The starting design is an 86-residue minibinder against an SMI1/KNR4 family (SUKH-1) protein from Isobaculum melis.

Target sequence: MQNLSMKELKENLASKGFQLTPYSEEEINQAKEYFGQLPETLVAYYQLIGKVDLSNNHGAHITIVSPTELIKINGKEGDFIKIADEYCGMFDVAIKTENLNEANPQVYLSGEVAYYVIEDDEEKENELKEAGLLFADEDFIYLSGQVRELSEEMKTQEEDESEDVNYLEDLLTAINYFFRYEEAFLND

Starting binder: MDQKLRNFLERLESFFSRKIEKLREEGREEEVIRLEEEYEEILRVLFADGPDNVSEANARAARRLYLKSYARANGGKSIFDYYFRR

A model of the two together, with the target as the first chain:
């Protein structure tokens, strides 16, 4: 399934009857002023889609953080901005502050996703750190959304390396999957 | 109670009740018992320090147990497969 642009995603969500409430230019500009810059993909999301009224009792299962609520998470090996989190606390999604000038930066996943990949293997953790794919200290952990290797339990699944394997490679991909996750979760 | 914790508890109940119901309909009682024990263990871990004192460590441990139960019940596929398949 191909990723939709933010304009296409807006049209797709509206066609399904979801009510969209874009953020104001003032809110978006306040965030740009605070961080110096925001990725064009995130700005487009805020301008075109914003808050989405889903027809479930819990709200969105993955919430994209409003522009006025974005926070910087400082780490020894780099600083991050949390741009989304999962409603049960299973993970956060973040971008690096050093990549705010990119239109569509890669994303990083925290929480149980990171744990599930590296829990039992200090050598694997070190390899990911050396490759620039993992940033961790005593207070946080962020794993690149491009990492394929999953936990030992997931490795017993036969994974096809075809195009149907989905990475959270970048911000556009992540935003597209937040809404696919909502659909899949409702069917579970 | 924290909203994320409430959401997690609802997710647990929904998952286990649906899987147990299906296994009972198929007469697979040993697997029902196993899932019931897994659900109880998750709740025991989550509330190890009492219902009003759920630490982040307890929540993390409970979420890890849930992920393992989910994978076992779904042929080895985790809930994260929804994020990583197109």
């Amino acid at each position: 399934m191909q990723n939709l642009s933010m304009k296409e995603l807006k049209e797709n969500l509206a066609s399904k009857g979801f009510q969209l409430t874009p953020y104001s230019e003032e809110e978006i500009n306040q965030a740009k002023e605070y961080f110096g810059q925001l990725p064009e993909t995130l700005v487009a999301y805020y301008q075109l889609i914003g808050k989405v009224d889903l027809s479930n009792n819990h709200g969105a299962h993955i919430t994209i953080v409003s522009p006025t609520e974005l926070i910087k998470i400082n780490g020894k090996e780099g600083d991050f901005i949390k741009i989304a989190d999962e409603y049960c606390g299973m993970f956060d999604v973040a971008i690096k502050t050093e990549n705010l000038n990119e239109a569509n930066p890669q994303v990083y996943l925290s929480g149980e996703v990171a744990y599930y990949v590296i829990e039992d293997d200090e050598e694997k953790e070190n390899e990911l750190k050396e490759a620039g794919l993992l940033f961790a200290d005593e207070d946080f952990i962020y794993l690149s959304g491009q990492v394929r290797e999953l936990s030992e339990e997931m490795k017993t699944q036969e994974e096809d390396e075809s195009e149907d394997v989905n990475y959270l490679e970048d911000l556009l991909t992540a935003i597209n999957y937040f809404f696919r996750y909502e659909e899949a979760f409702l069917n579970d | 109670m924290d909203q994320k914790l409430r959401n997690f508890l609802e997710r647990l109940e929904s998952f286990f009740s649906r899987k147990i119901e299906k296994l009972r309909e198929e007469g697979r009682e040993e697997e029902v018992i196993r899932l019931e024990e897994e659900y109880e263990e998750i709740l025991r871990v989550l509330f190890a320090d009492g219902p009003d004192n759920v630490s982040e460590a307890n929540a993390r441990a409970a979420r890890r147990l849930y992920l393992k139960s989910y994978a076992r019940a779904n042929g080895g596929k985790s809930i994260f497969d929804y994020y990583f398949r197109r």

The binder's helix 1 lies along the target's D85–C88 stretch, helix 3 meets target M90 and E112, and helix 4 sets aromatic side chains against a largely hydrophobic patch. Every structure, gain, loss and tie here is a computational estimate, not a measurement.

Mutated residues belong to the binder, and the residues they touch to the target. Each variant is compared with the parent sequence, the best design so far.

Q: F8N/E10S/F84V changes F8, resting on target C88, the uninvolved E10, and F84, against L109, V113 and L168. True or false: it is predicted to bind less tightly than the parent.

A: True, far less. No reliable pose emerges, and losing two aromatic contacts may be why.

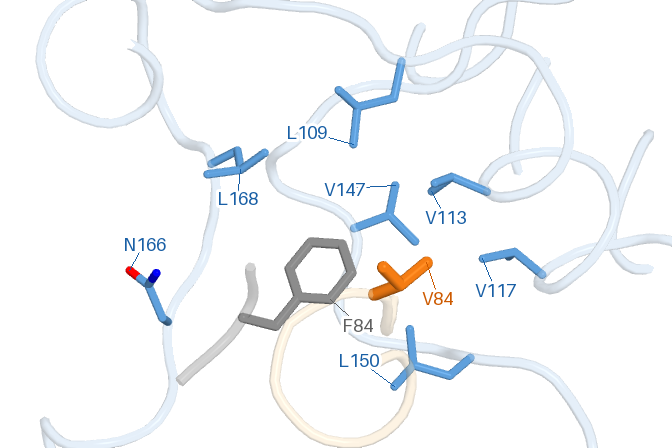
F84V overlaid on the earlier pose near L109, V113 and L168, with the old side chain gray, the new orange and target residues blue. Only one of the repeated predictions is pictured each time, with dashes for its possible hydrogen bonds; the text follows the consensus of the predictions, so the two can differ.

Q: N7 hydrogen-bonds to target Y87's backbone, R64 pairs with E112, and Y83 contacts I62, F91 and Y181. Is N7I/R64Q/Y83L a predicted gain or loss?

A: Seemingly a large loss, with no dependable pose. A hydrogen-bonding group, a charge and a ring vanish together, so blame cannot be assigned.

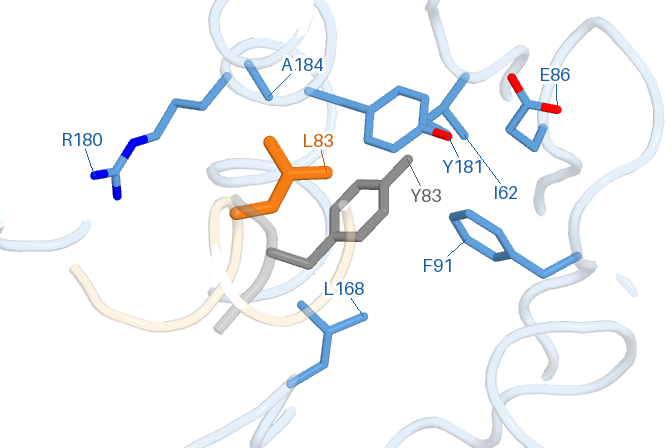
Y83L near target I62, F91 and Y181.

Q: R11 leans on target C88 and F185, R63 meets G89 and M90 and salt-bridges E112, and I79 has no steady partner. Would R11V/R63Y/I79P be a step backward?

A: No, a predicted step forward, and it becomes the parent. V11 nestles against G59, A60, Y87 and C88, Y63 hydrogen-bonds to C88's backbone while covering G89 and M90, and P79 grazes Y181. Closer packing on this loop may outweigh the E112 salt bridges lost by binder positions 63 and 64.

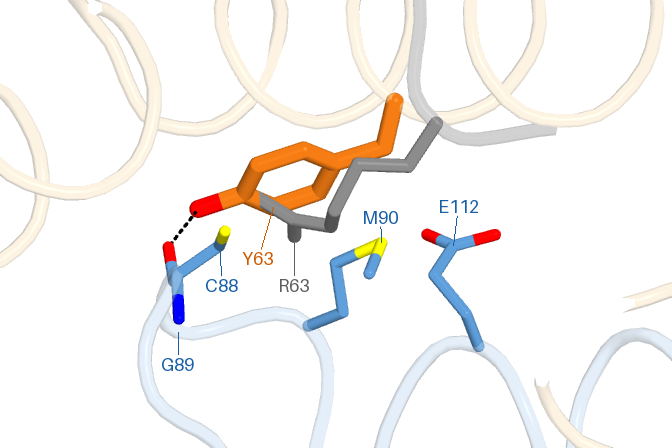
R63Y beside target C88, G89, M90 and E112.

Q: K4 salt-bridges target D85, F80 contacts M90, F91, E112 and V113, and Y82 meets Y181 and A184. Is K4R/F80L/Y82L a tighter or looser binder?

A: Looser, by prediction. R4 keeps only G89, L80 touches F91 and Y116, and L82 makes a backbone hydrogen bond to Y177. The lost salt bridge and smaller hydrophobic side chains could each contribute.

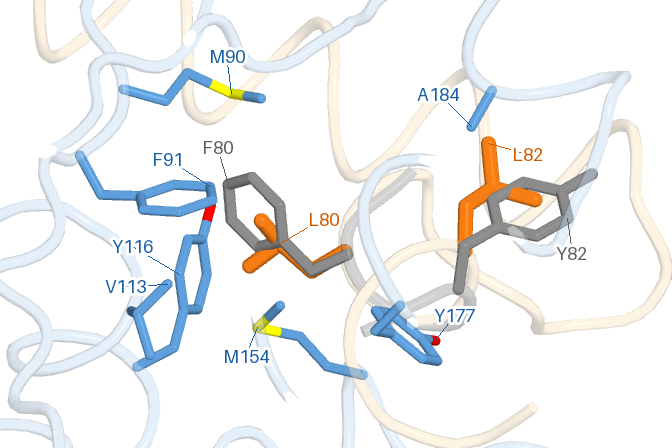
F80L and Y82L with target F91, Y116 and Y177.

Q: E38 has no steady contact, L67 rests on target M90, and Y70 grazes D188. Is E38D/L67I/Y70F worth synthesizing for tighter binding?

A: Likely yes: predicted binding improves, and these mutations carry forward. I67 reaches Y116 as well as M90, F70 settles on F185, and D38 stays uninvolved. Broader hydrophobic contact plausibly helps, and binder R64 regains its E112 salt bridge.

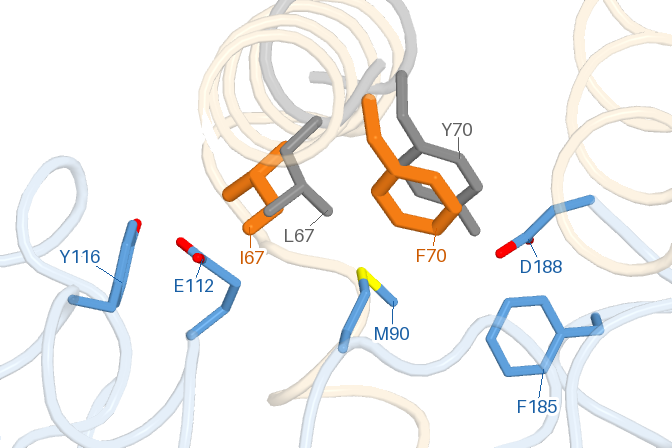
L67I and Y70F with target M90, Y116 and F185.

Q: S17, E21 and F47, in helices 1 and 2, lack steady target contacts. Weaker or stronger: the binder with S17T/E21A/F47L?

A: Neither; predicted binding is about level, so the parent stays. The replacements also miss the target, which probably explains the tie.

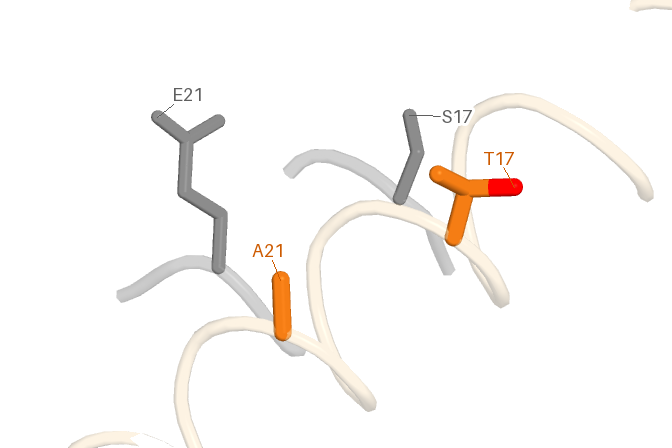
S17T and E21A, with no target residue close enough to draw.

Q: R60 salt-bridges target E112, R72 grazes E153, and F84 sits among F91, L109, N166, L168 and Y177. True or false: R60L/R72S/F84Y is predicted to bind less tightly.

A: True, by a wide margin. The pose shifts, L60 merely rests on E112, S72 touches nothing steadily, and Y84 moves to L150 and V165. The hydrophobic pocket may reject a hydroxyl, though a salt bridge is also lost.

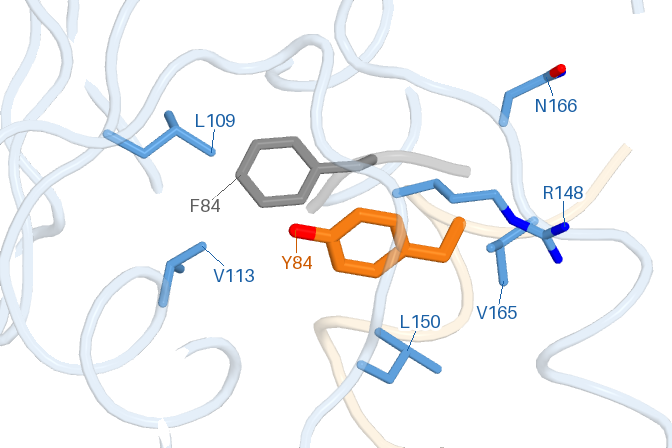
F84Y near target L150 and V165, with the old binder overlaid on the new pose.

Q: V11 fits against target G59, A60, Y87 and C88, K19 hydrogen-bonds to D188's backbone, and F84 fills its pocket. Is V11L/K19Y/F84S a gain or a loss?

A: A large predicted loss. In a shifted pose, L11 keeps only C88, Y19 brushes F185, and S84 barely reaches N166. Serine is probably too small and polar to replace the ring.

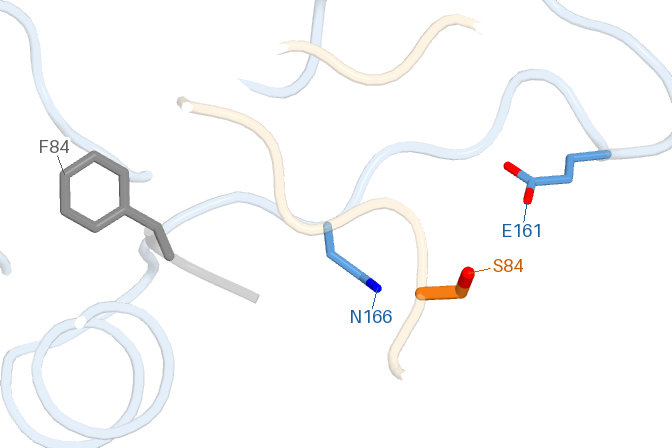
F84S near target E161 and N166, with the old binder overlaid on the new pose.

Q: F80 spans target M90, F91, E112, V113 and Y116, D81 hydrogen-bonds to S151, and R85's backbone bonds to N166. Would F80H/D81N/R85K be a step backward?

A: Yes, predicted binding worsens sharply. The binder moves, leaving H80 on M154, N81's backbone bonded to Y177, and K85 scarcely engaged. Histidine may be too polar for F80's hydrophobic site.

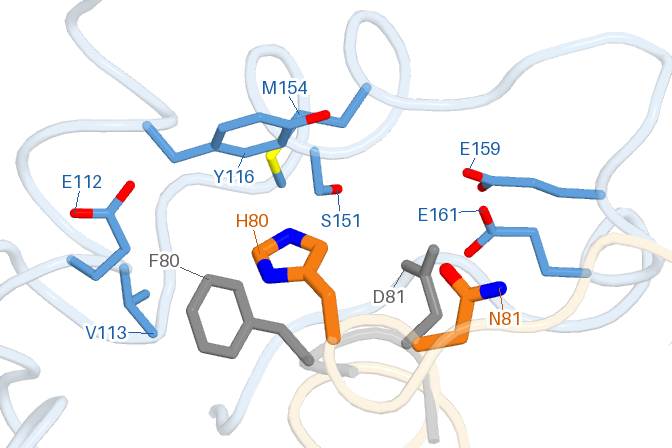
F80H and D81N with target V113, Y116, S151 and M154.

Q: F70 rests on target F185, D81 bonds to S151, and Y83 contacts A60, H61, I62, F91 and Y181 while hydrogen-bonding to E86. Is F70E/D81Q/Y83Q tighter or looser?

A: Much looser in the model, with a shifted pose. E70 loses contact, Q81 meets M154, and Q83 only skims V147, L150 and V165. Polar replacements likely cannot reproduce the two rings' packing.

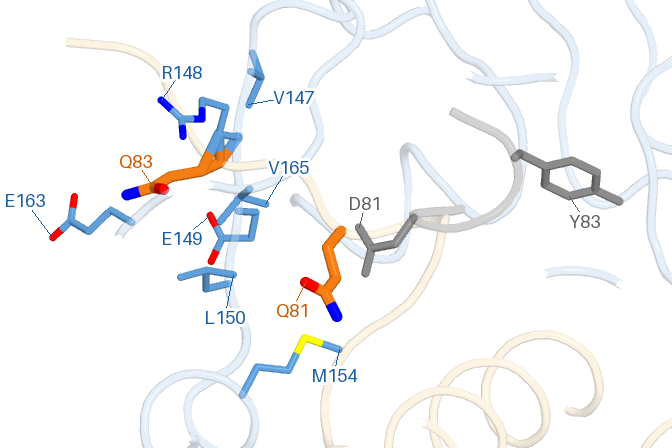
Y83Q and D81Q near target L150, M154 and V165, with the old binder overlaid on the new pose.

Q: V11 sits on the target's Y87–C88 loop, D81 at S151, and F84 by L109 and L168. Is V11A/D81E/F84N worth synthesizing?

A: No, it is predicted to bind far worse. The pose changes, and A11 and E81 make only glancing contacts. N84 hydrogen-bonds to N166 and touches Y177 but loses F91, L109 and L168, suggesting that polar bonds cannot replace hydrophobic burial here.

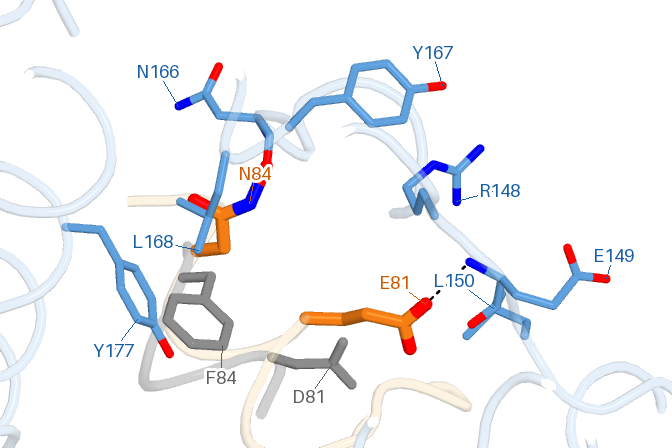
F84N and D81E with target L150, N166 and Y177.

Q: V11 and Y63 flank target C88, and Y83 lies by I62, F91 and Y181. Weaker or stronger: V11R/Y63R/Y83K?

A: Much weaker, as computed. R11 and R63 salt-bridge target E86 and E112, but the pose shifts and K83 ends up at D164. Both arginines restore starting residues, possibly undoing the earlier gain, while lysine seems ill suited to the aromatic site.

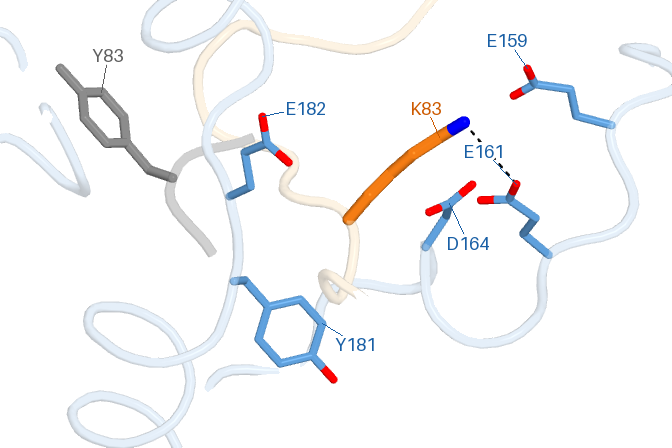
Y83K with target D164 and Y181, with the old binder overlaid on the new pose.

Q: R18 grazes target L186, Y83 bonds to E86, and F84 contacts L109 and L168. True or false: R18L/Y83F/F84D is predicted to bind less tightly.

A: True, far less. In the altered pose L18 is disengaged, F83 touches F91, Y177 and Y181 without the E86 bond, and D84 barely meets V165 and Y177. A charge probably suits that pocket poorly; the cost of Y83F alone is unknown.

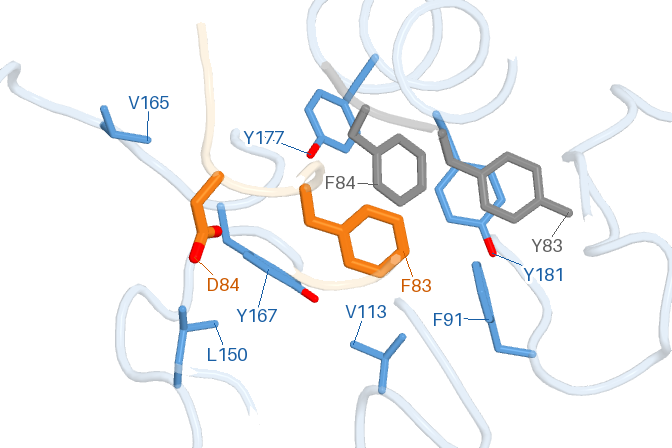
Y83F and F84D near target F91, Y177 and Y181, with the old binder overlaid on the new pose.

Q: K4 pairs with target D85, F84 occupies its pocket, and R86 lies on Y167 and hydrogen-bonds to Y177. Is K4W/F84T/R86H a gain or a loss?

A: Seemingly a heavy loss, in the prediction. The binder shifts, and all three replacements only brush the target. Threonine likely underfills the pocket, while both ends of the binder lose polar interactions.

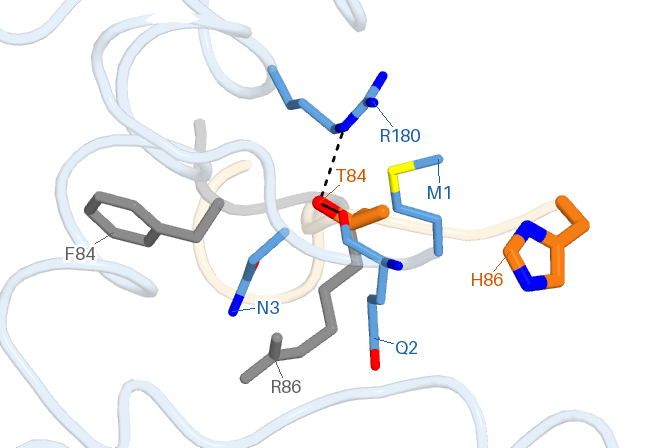
F84T and R86H near target M1 and R180, with the old binder overlaid on the new pose.

Q: F47 and P51 have no steady partners, and R85 bonds through its backbone to target N166. Would F47L/P51E/R85K be a step backward?

A: No, predicted binding more or less stands still, and the parent is kept. L47 and E51 remain uninvolved, while K85 grazes M154, Y177 and R180. This suggests that the F80H/D81N/R85K loss comes mainly from its other two mutations.

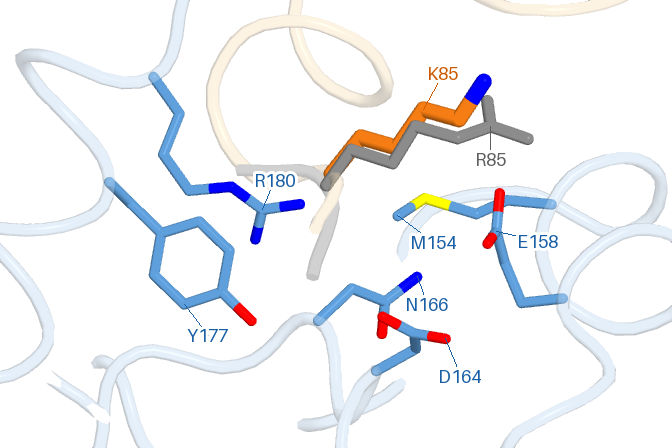
R85K with target M154, N166, Y177 and R180.

Q: R18 grazes target L186, D81 bonds to S151, and Y83 spans I62, E86, F91 and Y181. Is R18H/D81E/Y83L tighter or looser?

A: Far looser, by prediction. H18 has no steady contact, E81 skims R148, and L83 touches only Y177. Binder F84 also loses F91 and Y177, hinting that the neighboring rings support each other.

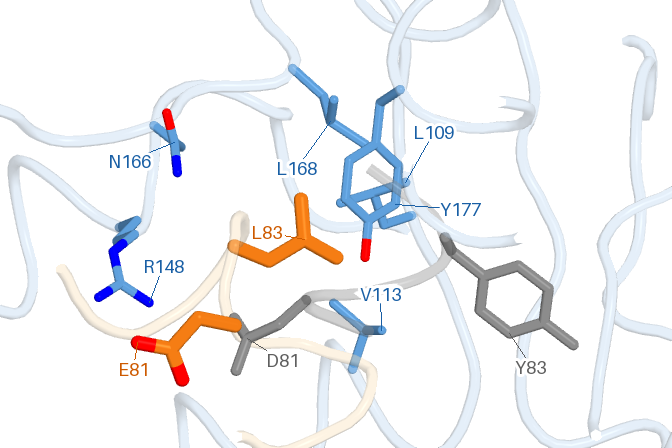
Y83L and D81E near target R148 and Y177, with the old binder overlaid on the new pose.

The best design combines R11V/R63Y/I79P with E38D/L67I/Y70F. It is predicted to bind far better than the start, with a confidently modelled interface.

Final binder: MDQKLRNFLEVLESFFSRKIEKLREEGREEEVIRLEEDYEEILRVLFADGPDNVSEANARAAYRLYIKSFARANGGKSPFDYYFRR

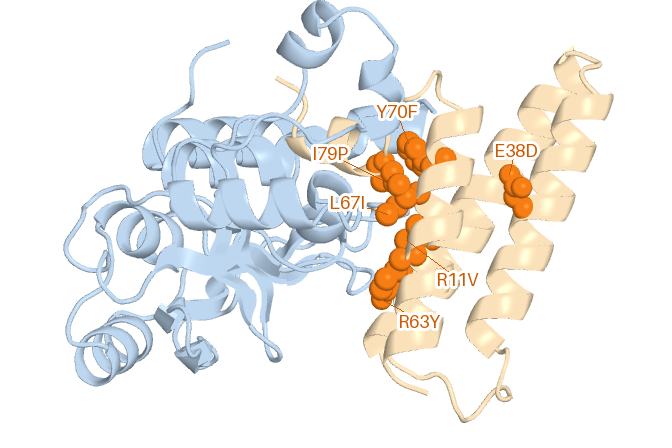
The final complex, target pale blue and binder pale orange, with side chains that differ from the start as orange spheres.

The predictions favor three binder aromatics on helix 4: F80 over target M90 and V113, Y83 between I62 and Y181 with a hydrogen bond to E86, and F84 against L109 and L168. Every variant replacing one fares worse, although none changes it alone.

Around this core, they favor compact V11 and aromatic Y63 at the target's C88 loop, with hydrophobic I67 and F70 on target M90, Y116 and F185. Binder K4, R60 and R64 supply positive charge to target D85 and E112, and binder D81 bonds to target S151. Binder positions 17, 21, 47, 51 and 85 appear tolerant of the changes tried. The predictions argue against making the three core rings smaller, more polar or charged, even when new hydrogen bonds or salt bridges appear elsewhere.